# Mutating a nanobody against an ArsR family regulator

The target is an ArsR family transcriptional regulator from Bacilli.

Target sequence, possibly a single domain: MNGYPDLQAIIKALADQSRLEILTTLMDGKFHTVSELAKKAKIKSHTATYHLKIMCELNWVSSYKQGRNVYYRLCSEEIANLLEHLMNISPIKKSQII

Starting nanobody, numbered sequentially along the chain: QVQLQESGGGLVQAGGSLRLSCAGSGRTLSNFERAWFRQAPGKEREFVSSISSGGSRIVYRDSVKGRFTIARDNAANAVYLQMNSLKPEDTAVYYCAAIDKSEQTAYWGQGTQVTVSS

Backbone model:
């Protein structure tokens, strides 16, 4: 019997290079726009928005609006701690994780 | 009904200093994270600095680190930004924010202009 439904969903959500690069950027604790995150991840803005929407639905990321501006920030301490741990033990080059 | 009012902006020569203040009213903001953002003409409003409700976690945009210092005074319901070694690139309208993490909401001030001449 396979008893890992929540773990598998978490791993699948993390197993996207663009989403990992966005999450890694958000580990700095700063507020970022879609444009900033898209630039860092080397993807188009609409693609970054798609990933941010997923992460907001997962409660990993919060959005804060000011007029037409939307700012994103990592809000899940559990995901932040998980990512920090994974990055500290991984033999993989940081550019491949991001 | 949180209201935020920035002050302390102005015209200053490169290398100079300014101290921005942001007074909060309508409720006590001691449990809020406080932040500064800025917006130059034709650019997106960008994050500058933040300070946690307890004051122990402080974050700076890389380009201002070592030149700007954020501080809060809960008794005055205020947050400050000391800006030293100012550069023309720091020219912008500066906005303060109060962040309620538990409600995932933010309140914003109206902004104060900082102009750094070369």
């Amino acid at each position: 019997m396979n008893g890992y439904p929540d773990l598998q969903a978490i791993i699948k959500a993390l197993a996207d290079q663009s989403r990992l690069e966005i999450l890694t950027t958000l580990m700095d604790g700063k507020f970022h726009t879609v444009s900033e995150l898209a630039k860092k991840a080397k993807i188009k803005s609409h693609t970054a928005t798609y990933h941010l929407k997923i992460m907001c639905e997962l409660n990993w990321v919060s959005s804060y609006k000011q007029g037409r501006n939307v700012y994103y920030r990592l809000c899940s301490e559990e995901i932040a701690n998980l990512l920090e741990h994974l990055m500290n033990i991984s033999p993989i080059k940081k550019s491949q994780i991001i | 009904q949180v209201q935020l009012q920035e002050s302390g902006g102005g015209l200053v020569q490169a290398g100079g200093s300014l101290r921005l203040s942001c007074a909060g009213s309508g409720r006590t903001l001691s449990n809020f994270e406080r932040a500064w953002f800025r917006q130059a003409p034709g650019k997106e409003r960008e994050f500058v600095s933040s300070i946690s409700s307890g004051g122990s976690r402080i974050v700076y945009r890389d380009s201002v680190k070592g030149r700007f210092t954020i501080a809060r005074d809960n008794a005055a319901n205020a947050v400050y930004l000391q800006m030293n070694s100012l550069k023309p690139e720091d020219t912008a309208v500066y906005y303060c924010a109060a962040i309620d993490k538990s409600e995932q909401t933010a309140y914003w001030g109206q902004g104060t202009q900082v102009t750094v001449s070369s």

All structures and binding outcomes here are computed predictions, not measurements.

## 1. R34M and Q104R

One would expect the R34M/Q104R variant to bind more tightly than the starting design. In CDR3, glutamine 104 only grazes target S62, S63 and Y64, whereas the longer arginine hydrogen-bonds to target N59. Position 34, in CDR1, makes no lasting contact before or after, and binder R45 stops packing on target Y71. The new bond may help, though neither mutation is tested alone. Both are carried forward into the running best.

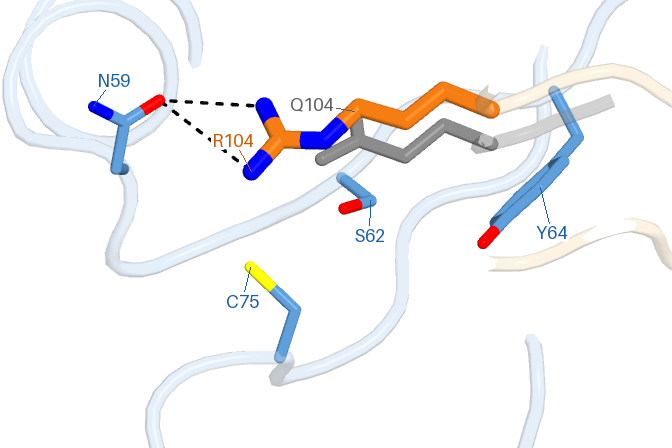
Q104R beside target N59, S62, Y64 and C75, with the old side chain gray, the new one orange and target residues blue. Throughout, dashed lines are the polar contacts of just the one model drawn; the text counts only contacts that most of the models share.

## 2. I99V and A106F

With I99V and A106F, predicted binding improves on the running best. Both lie in CDR3. Valine 99 keeps the isoleucine's packing against target F31 and Y64. Alanine 106 reaches only Y64, but phenylalanine meets target F31, Y64 and Y71, plausibly filling out this aromatic patch.

Elsewhere, binder R104 trades its bond to target N59 for a backbone hydrogen bond with target K65, and binder Y60 gains a backbone hydrogen bond to target K30. Binder R45 loses target Q66, and binder E46 approaches the like-charged target E36. Both mutations are kept.

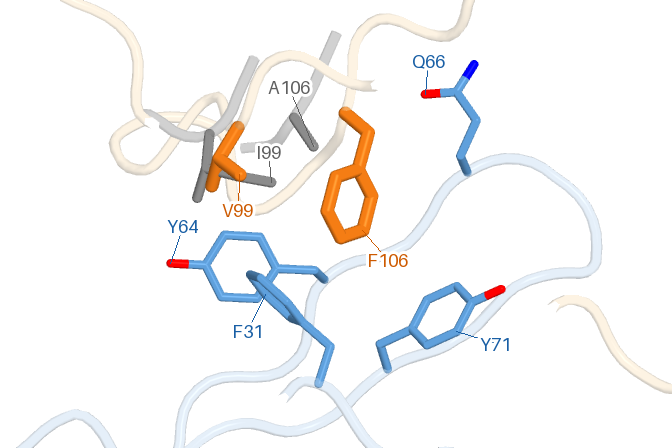
A106F and I99V with target F31, Y64, Q66 and Y71.

## 3. R104N and T105D

The predicted effect of R104N and T105D is to reduce target engagement. Arginine 104 packs against target S62 and Y64 and pairs with the K65 backbone, but the shorter asparagine retains only Y64. Next along CDR3, threonine 105 hydrogen-bonds to the target's K65 backbone and Q66, while aspartate merely brushes Y64 and K65. Binder K101 also nears the like-charged target R73. Either mutation could be responsible, and neither is kept.

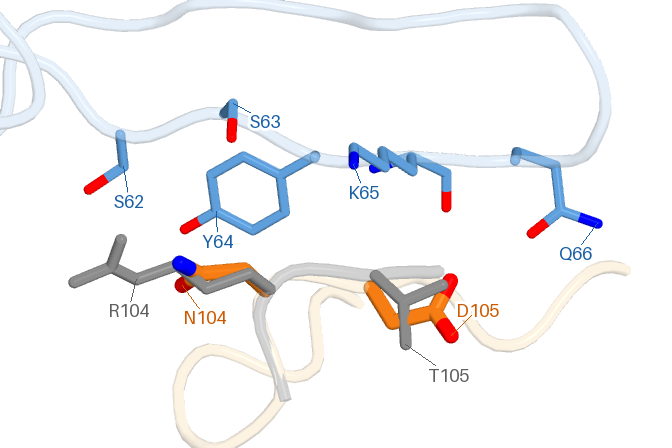
R104N and T105D with target S62 through Q66.

## 4. E33Q and F106I

For the E33Q/F106I variant, predicted affinity declines sharply, and no reliable complex is modelled. In the running best, E33 of CDR1 forms a salt bridge with target R73. Glutamine lacks the necessary charge, and branched isoleucine replaces the flat ring at binder position 106. Both losses are plausible causes, and the variant is dropped.

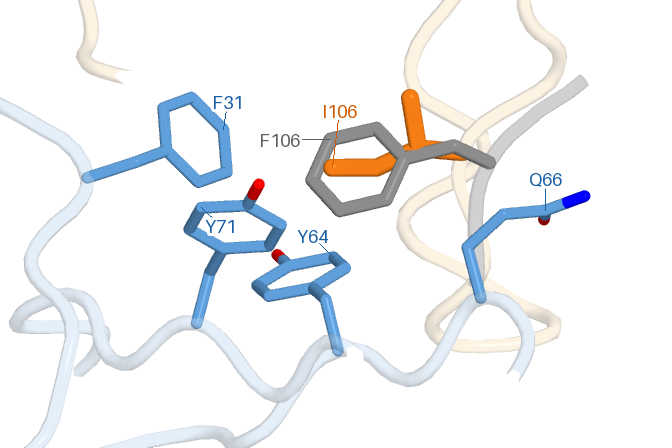
F106I with target F31, Y64, Q66 and Y71.

## 5. V59E and R104G

After V59E and R104G, computed affinity is lower. Glutamate 59, in CDR2, packs against target K30 as valine does, without forming a salt bridge. Glycine 104 preserves the backbone bond to target K65 but has no side chain to lay against S62 and Y64, which may explain the decline. Binder K101 again approaches target R73. The running best stands.

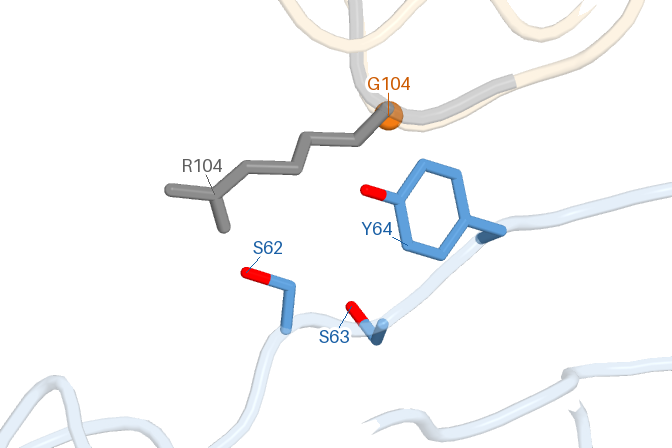
R104G with target S62, S63 and Y64.

## 6. E33K and R57W

When the binder takes E33K and R57W, its predicted affinity falls steeply, leaving no trustworthy binding pose. Lysine puts a positive charge where binder E33 pairs with the positive target R73. R57, in CDR2, has no stable target contact to lose, so charge reversal is the likelier cause, although tryptophan's bulk could contribute. Both are discarded.

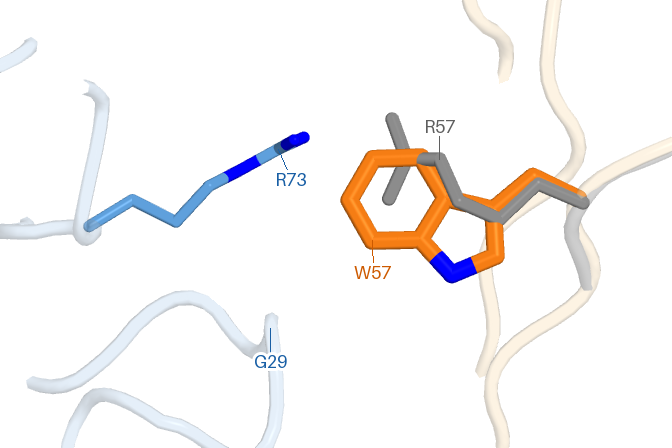
R57W near target G29 and R73, with the variant overlaid on the earlier design's pose.

## 7. E33Q and R104K

One would expect the E33Q/R104K variant to bind far more weakly than the running best, and its placement on the target is uncertain. Lysine preserves the positive charge at binder position 104, while glutamine again removes the charge facing target R73. Two large declines now share E33Q, which points toward the salt bridge. Neither mutation is retained.

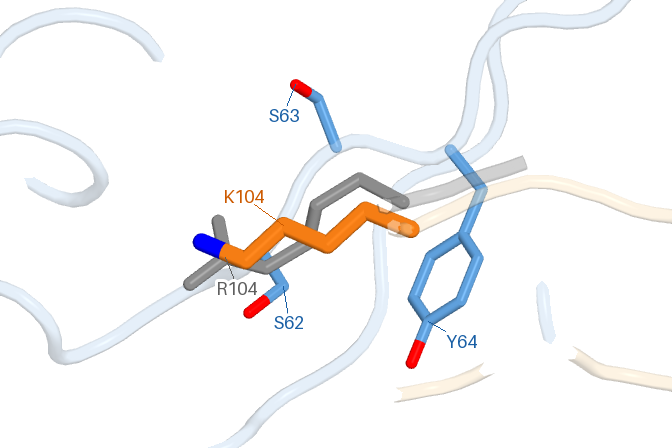
R104K with target S62, S63 and Y64.

## 8. D100N and F106L

Together, D100N and F106L bring essentially no change in predicted binding. CDR3 position 100 only skims target Y64, whether as aspartate or asparagine. Leucine 106 reaches target F31, Y64 and Y71 just as phenylalanine does, suggesting that hydrophobic bulk of suitable shape can replace the ring. Binder K101 draws near target R73 without a net penalty. The running best stays in place.

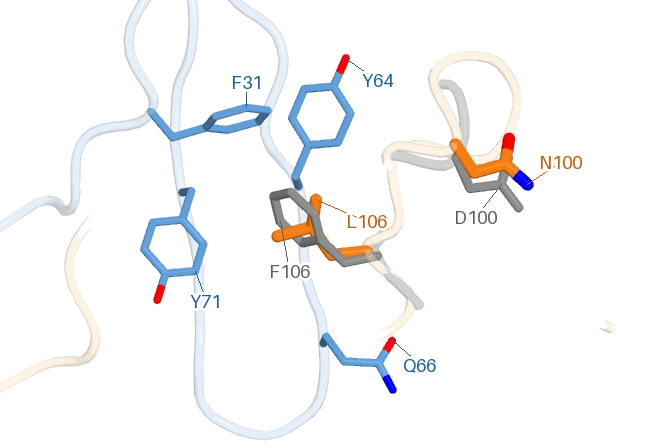
F106L and D100N with target F31, Y64, Q66 and Y71.

## 9. E33M and F106M

The modelled effect of E33M and F106M is weaker target engagement. Methionine 33 packs against target F31 and R73 in place of the salt bridge, and methionine 106 holds F31 and Y64 but misses Y71. Binder R104 and T105 lose their hydrogen bonds to target K65 and Q66, with R104 returning to target N59, and binder K101 nears target R73. A complex can evidently be modelled without the salt bridge, but the variant is set aside.

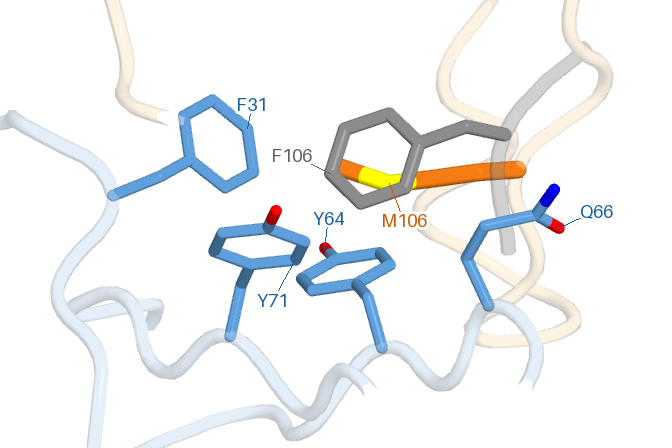
F106M with target F31, Y64, Q66 and Y71.

## 10. E33Y and T105S

For the E33Y/T105S variant, computed affinity drops greatly, and no dependable pose emerges. Serine retains the hydroxyl of binder T105, which bonds to target K65 and Q66. Tyrosine is the more drastic change, placing a neutral ring opposite target R73, and is the likelier cause. Neither goes forward.

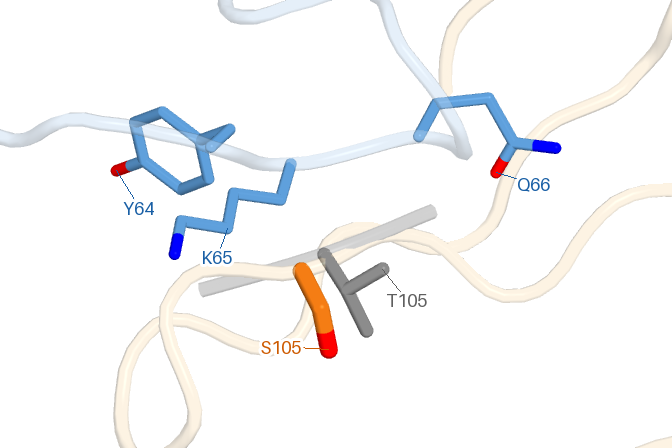
T105S with target Y64, K65 and Q66.

## 11. V59L and T105M

After V59L and T105M, predicted affinity is higher. Valine 59 packs only against target K30, while the longer leucine also reaches G29 in the same loop. Methionine 105 gives up the threonine's hydrogen bonds and only lightly touches target Y64, K65 and Q66, so those bonds appear dispensable. Broader loop packing may account for the gain, although the contributions cannot be separated. Both mutations join the running best.

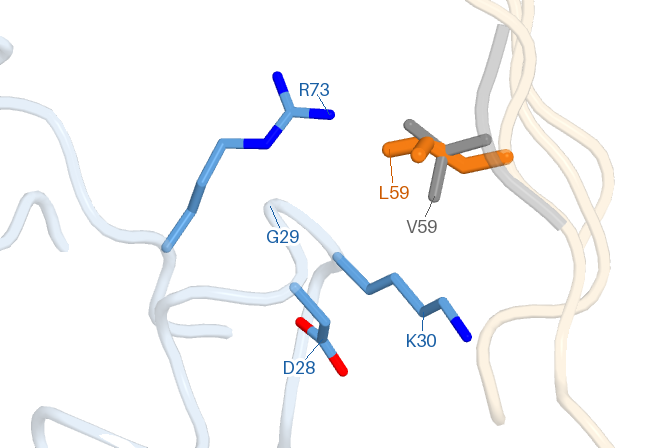
V59L with target D28, G29, K30 and R73.

## 12. E33D and F106Y

With E33D and F106Y, the binder's predicted affinity falls sharply, and the complex cannot be modelled with confidence. Aspartate keeps the charge of binder E33 but may be too short to reach target R73. Tyrosine adds a hydroxyl to the ring nestled among target F31, Y64 and Y71, where it may lack room or a partner. Both are dropped.

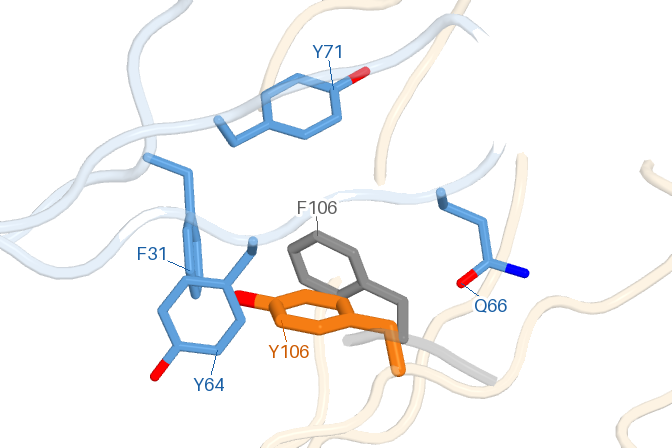
F106Y with target F31, Y64, Q66 and Y71, overlaid on the earlier design's pose.

## 13. E33W and R104S

One would expect the E33W/R104S variant to bind much more weakly, with no well-defined pose. Tryptophan cannot form the salt bridge to target R73, and serine is probably too small to reproduce the arginine's packing on target S62 and Y64. The running best is unchanged.

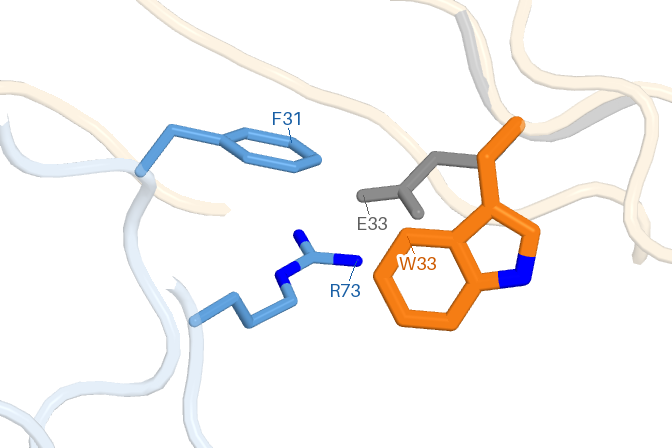
E33W with target F31 and R73, overlaid on the earlier design's pose.

## 14. L59R and D100E

The L59R/D100E pair is predicted to be a step back from the running best. Arginine 59 keeps the leucine's packing on target G29 and K30 and adds hydrogen bonds to the D28 and G29 backbone. It also brings positive charge close to target R73, and repulsion may outweigh the new bonds. Glutamate 100, like aspartate, scarcely contacts target Y64. Neither is kept.

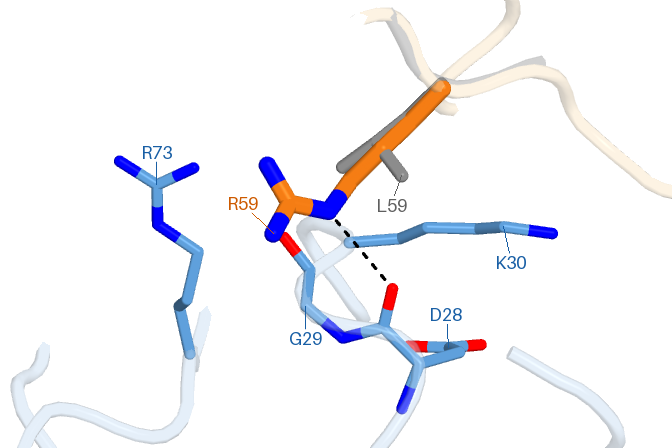
L59R with target D28, G29, K30 and R73.

## 15. S50T and F106Y

S50T and F106Y greatly reduce predicted target engagement, and no credible pose is found. Threonine adds a methyl group to CDR2 position 50, which only grazes target R73. Because F106Y accompanies a large decline even with binder E33 intact, suspicion falls on a hydroxyl in the aromatic patch, though S50T may contribute. The variant is discarded.

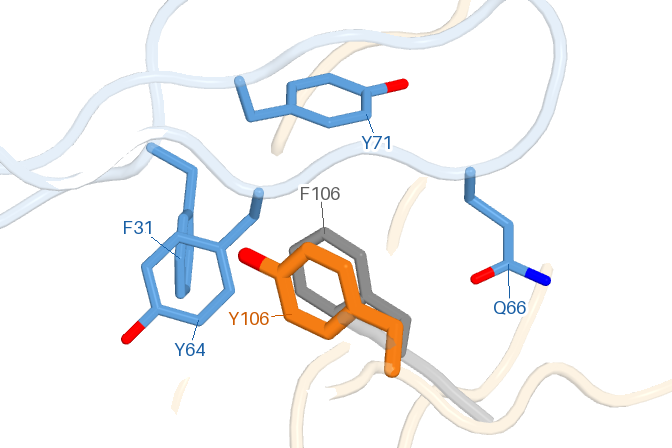
F106Y among target F31, Y64, Q66 and Y71, superimposed on the earlier design's pose.

## 16. E33K and L59Q

For the E33K/L59Q variant, predicted affinity declines steeply, and the binding pose is unresolved. Glutamine replaces the nonpolar leucine lying against target G29 and K30. Lysine 33 would again confront target R73 with a like charge, the feature shared with variant 6 and the likelier explanation. Both are left behind.

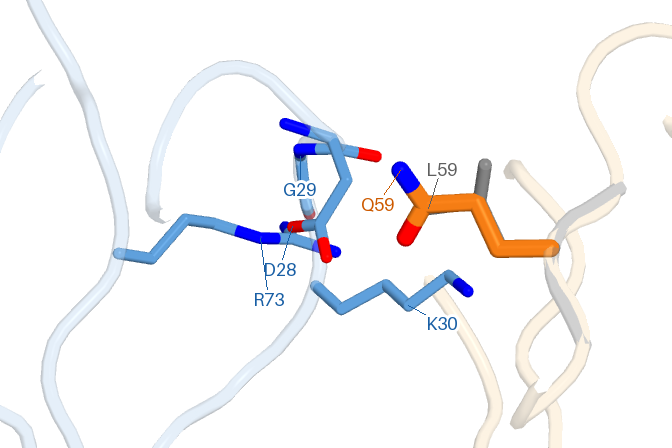
L59Q with target D28, G29, K30 and R73, overlaid on the earlier design's pose.

## 17. R104F and F106N

After R104F and F106N, computed affinity is far lower, with no reliable complex. A rigid ring replaces the flexible arginine along target S62 and Y64, while a small polar asparagine replaces the phenylalanine against target F31, Y64 and Y71. Lost hydrophobic packing is a reasonable explanation, but either mutation could matter. Neither is adopted.

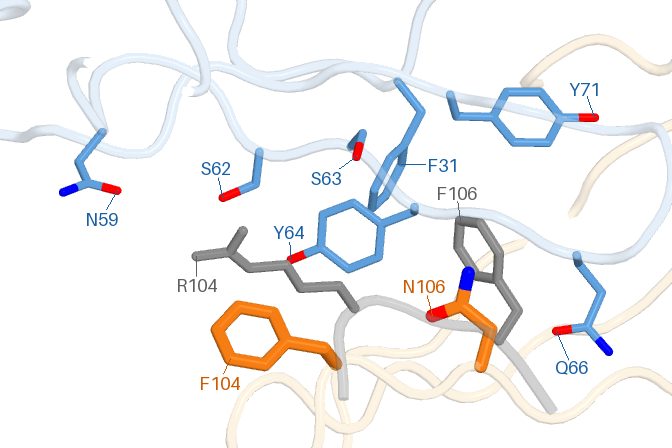
R104F and F106N with target F31, N59, S62, S63, Y64, Q66 and Y71, overlaid on the earlier design's pose.

## The resulting design

The best design overall is variant 11, carrying R34M, V59L, I99V, Q104R, T105M and A106F. It is predicted to bind far better than the starting nanobody, with a confidently modelled interface.

Final sequence: QVQLQESGGGLVQAGGSLRLSCAGSGRTLSNFEMAWFRQAPGKEREFVSSISSGGSRILYRDSVKGRFTIARDNAANAVYLQMNSLKPEDTAVYYCAAVDKSERMFYWGQGTQVTVSS

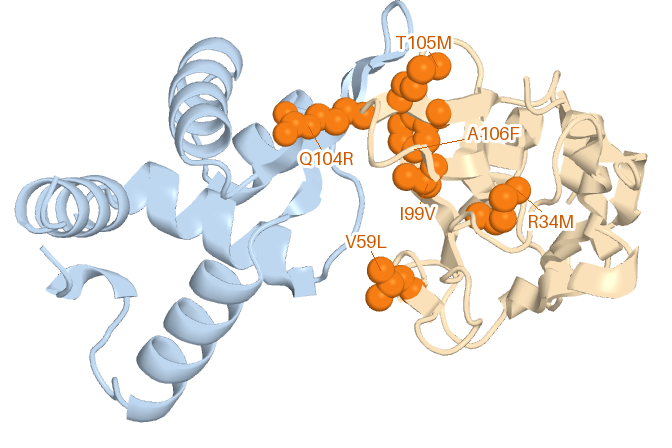
The final complex, with the target pale blue, the binder pale orange and side chains that differ from the start as orange spheres.

## What the target wants from a binder

The predictions favor hydrophobic packing on target F31, Y64 and Y71, supplied by binder F37, V99 and F106. Leucine appears to serve about as well at 106, whereas variants with methionine, isoleucine, tyrosine or asparagine there fare worse.

Around this patch, they favor glutamate at binder position 33 to pair with target R73, leucine at 59 against the target's G29–K30 loop, and arginine at 104 along target S62 and Y64. Position 105 seems not to need hydrogen bonds. The framework contributes too: binder F47 packs on target K30 and F31, binder E44 hydrogen-bonds to target T33 and S35, and binder R61 and D62 form salt bridges with target E36 and K30, respectively.

Since every mutation is tested in a pair, these preferences remain inferences. The predictions argue most consistently against replacing binder E33, and also against placing a polar group at 106, shortening the side chain at 104, or adding positive charge at 33 or 59, close to target R73.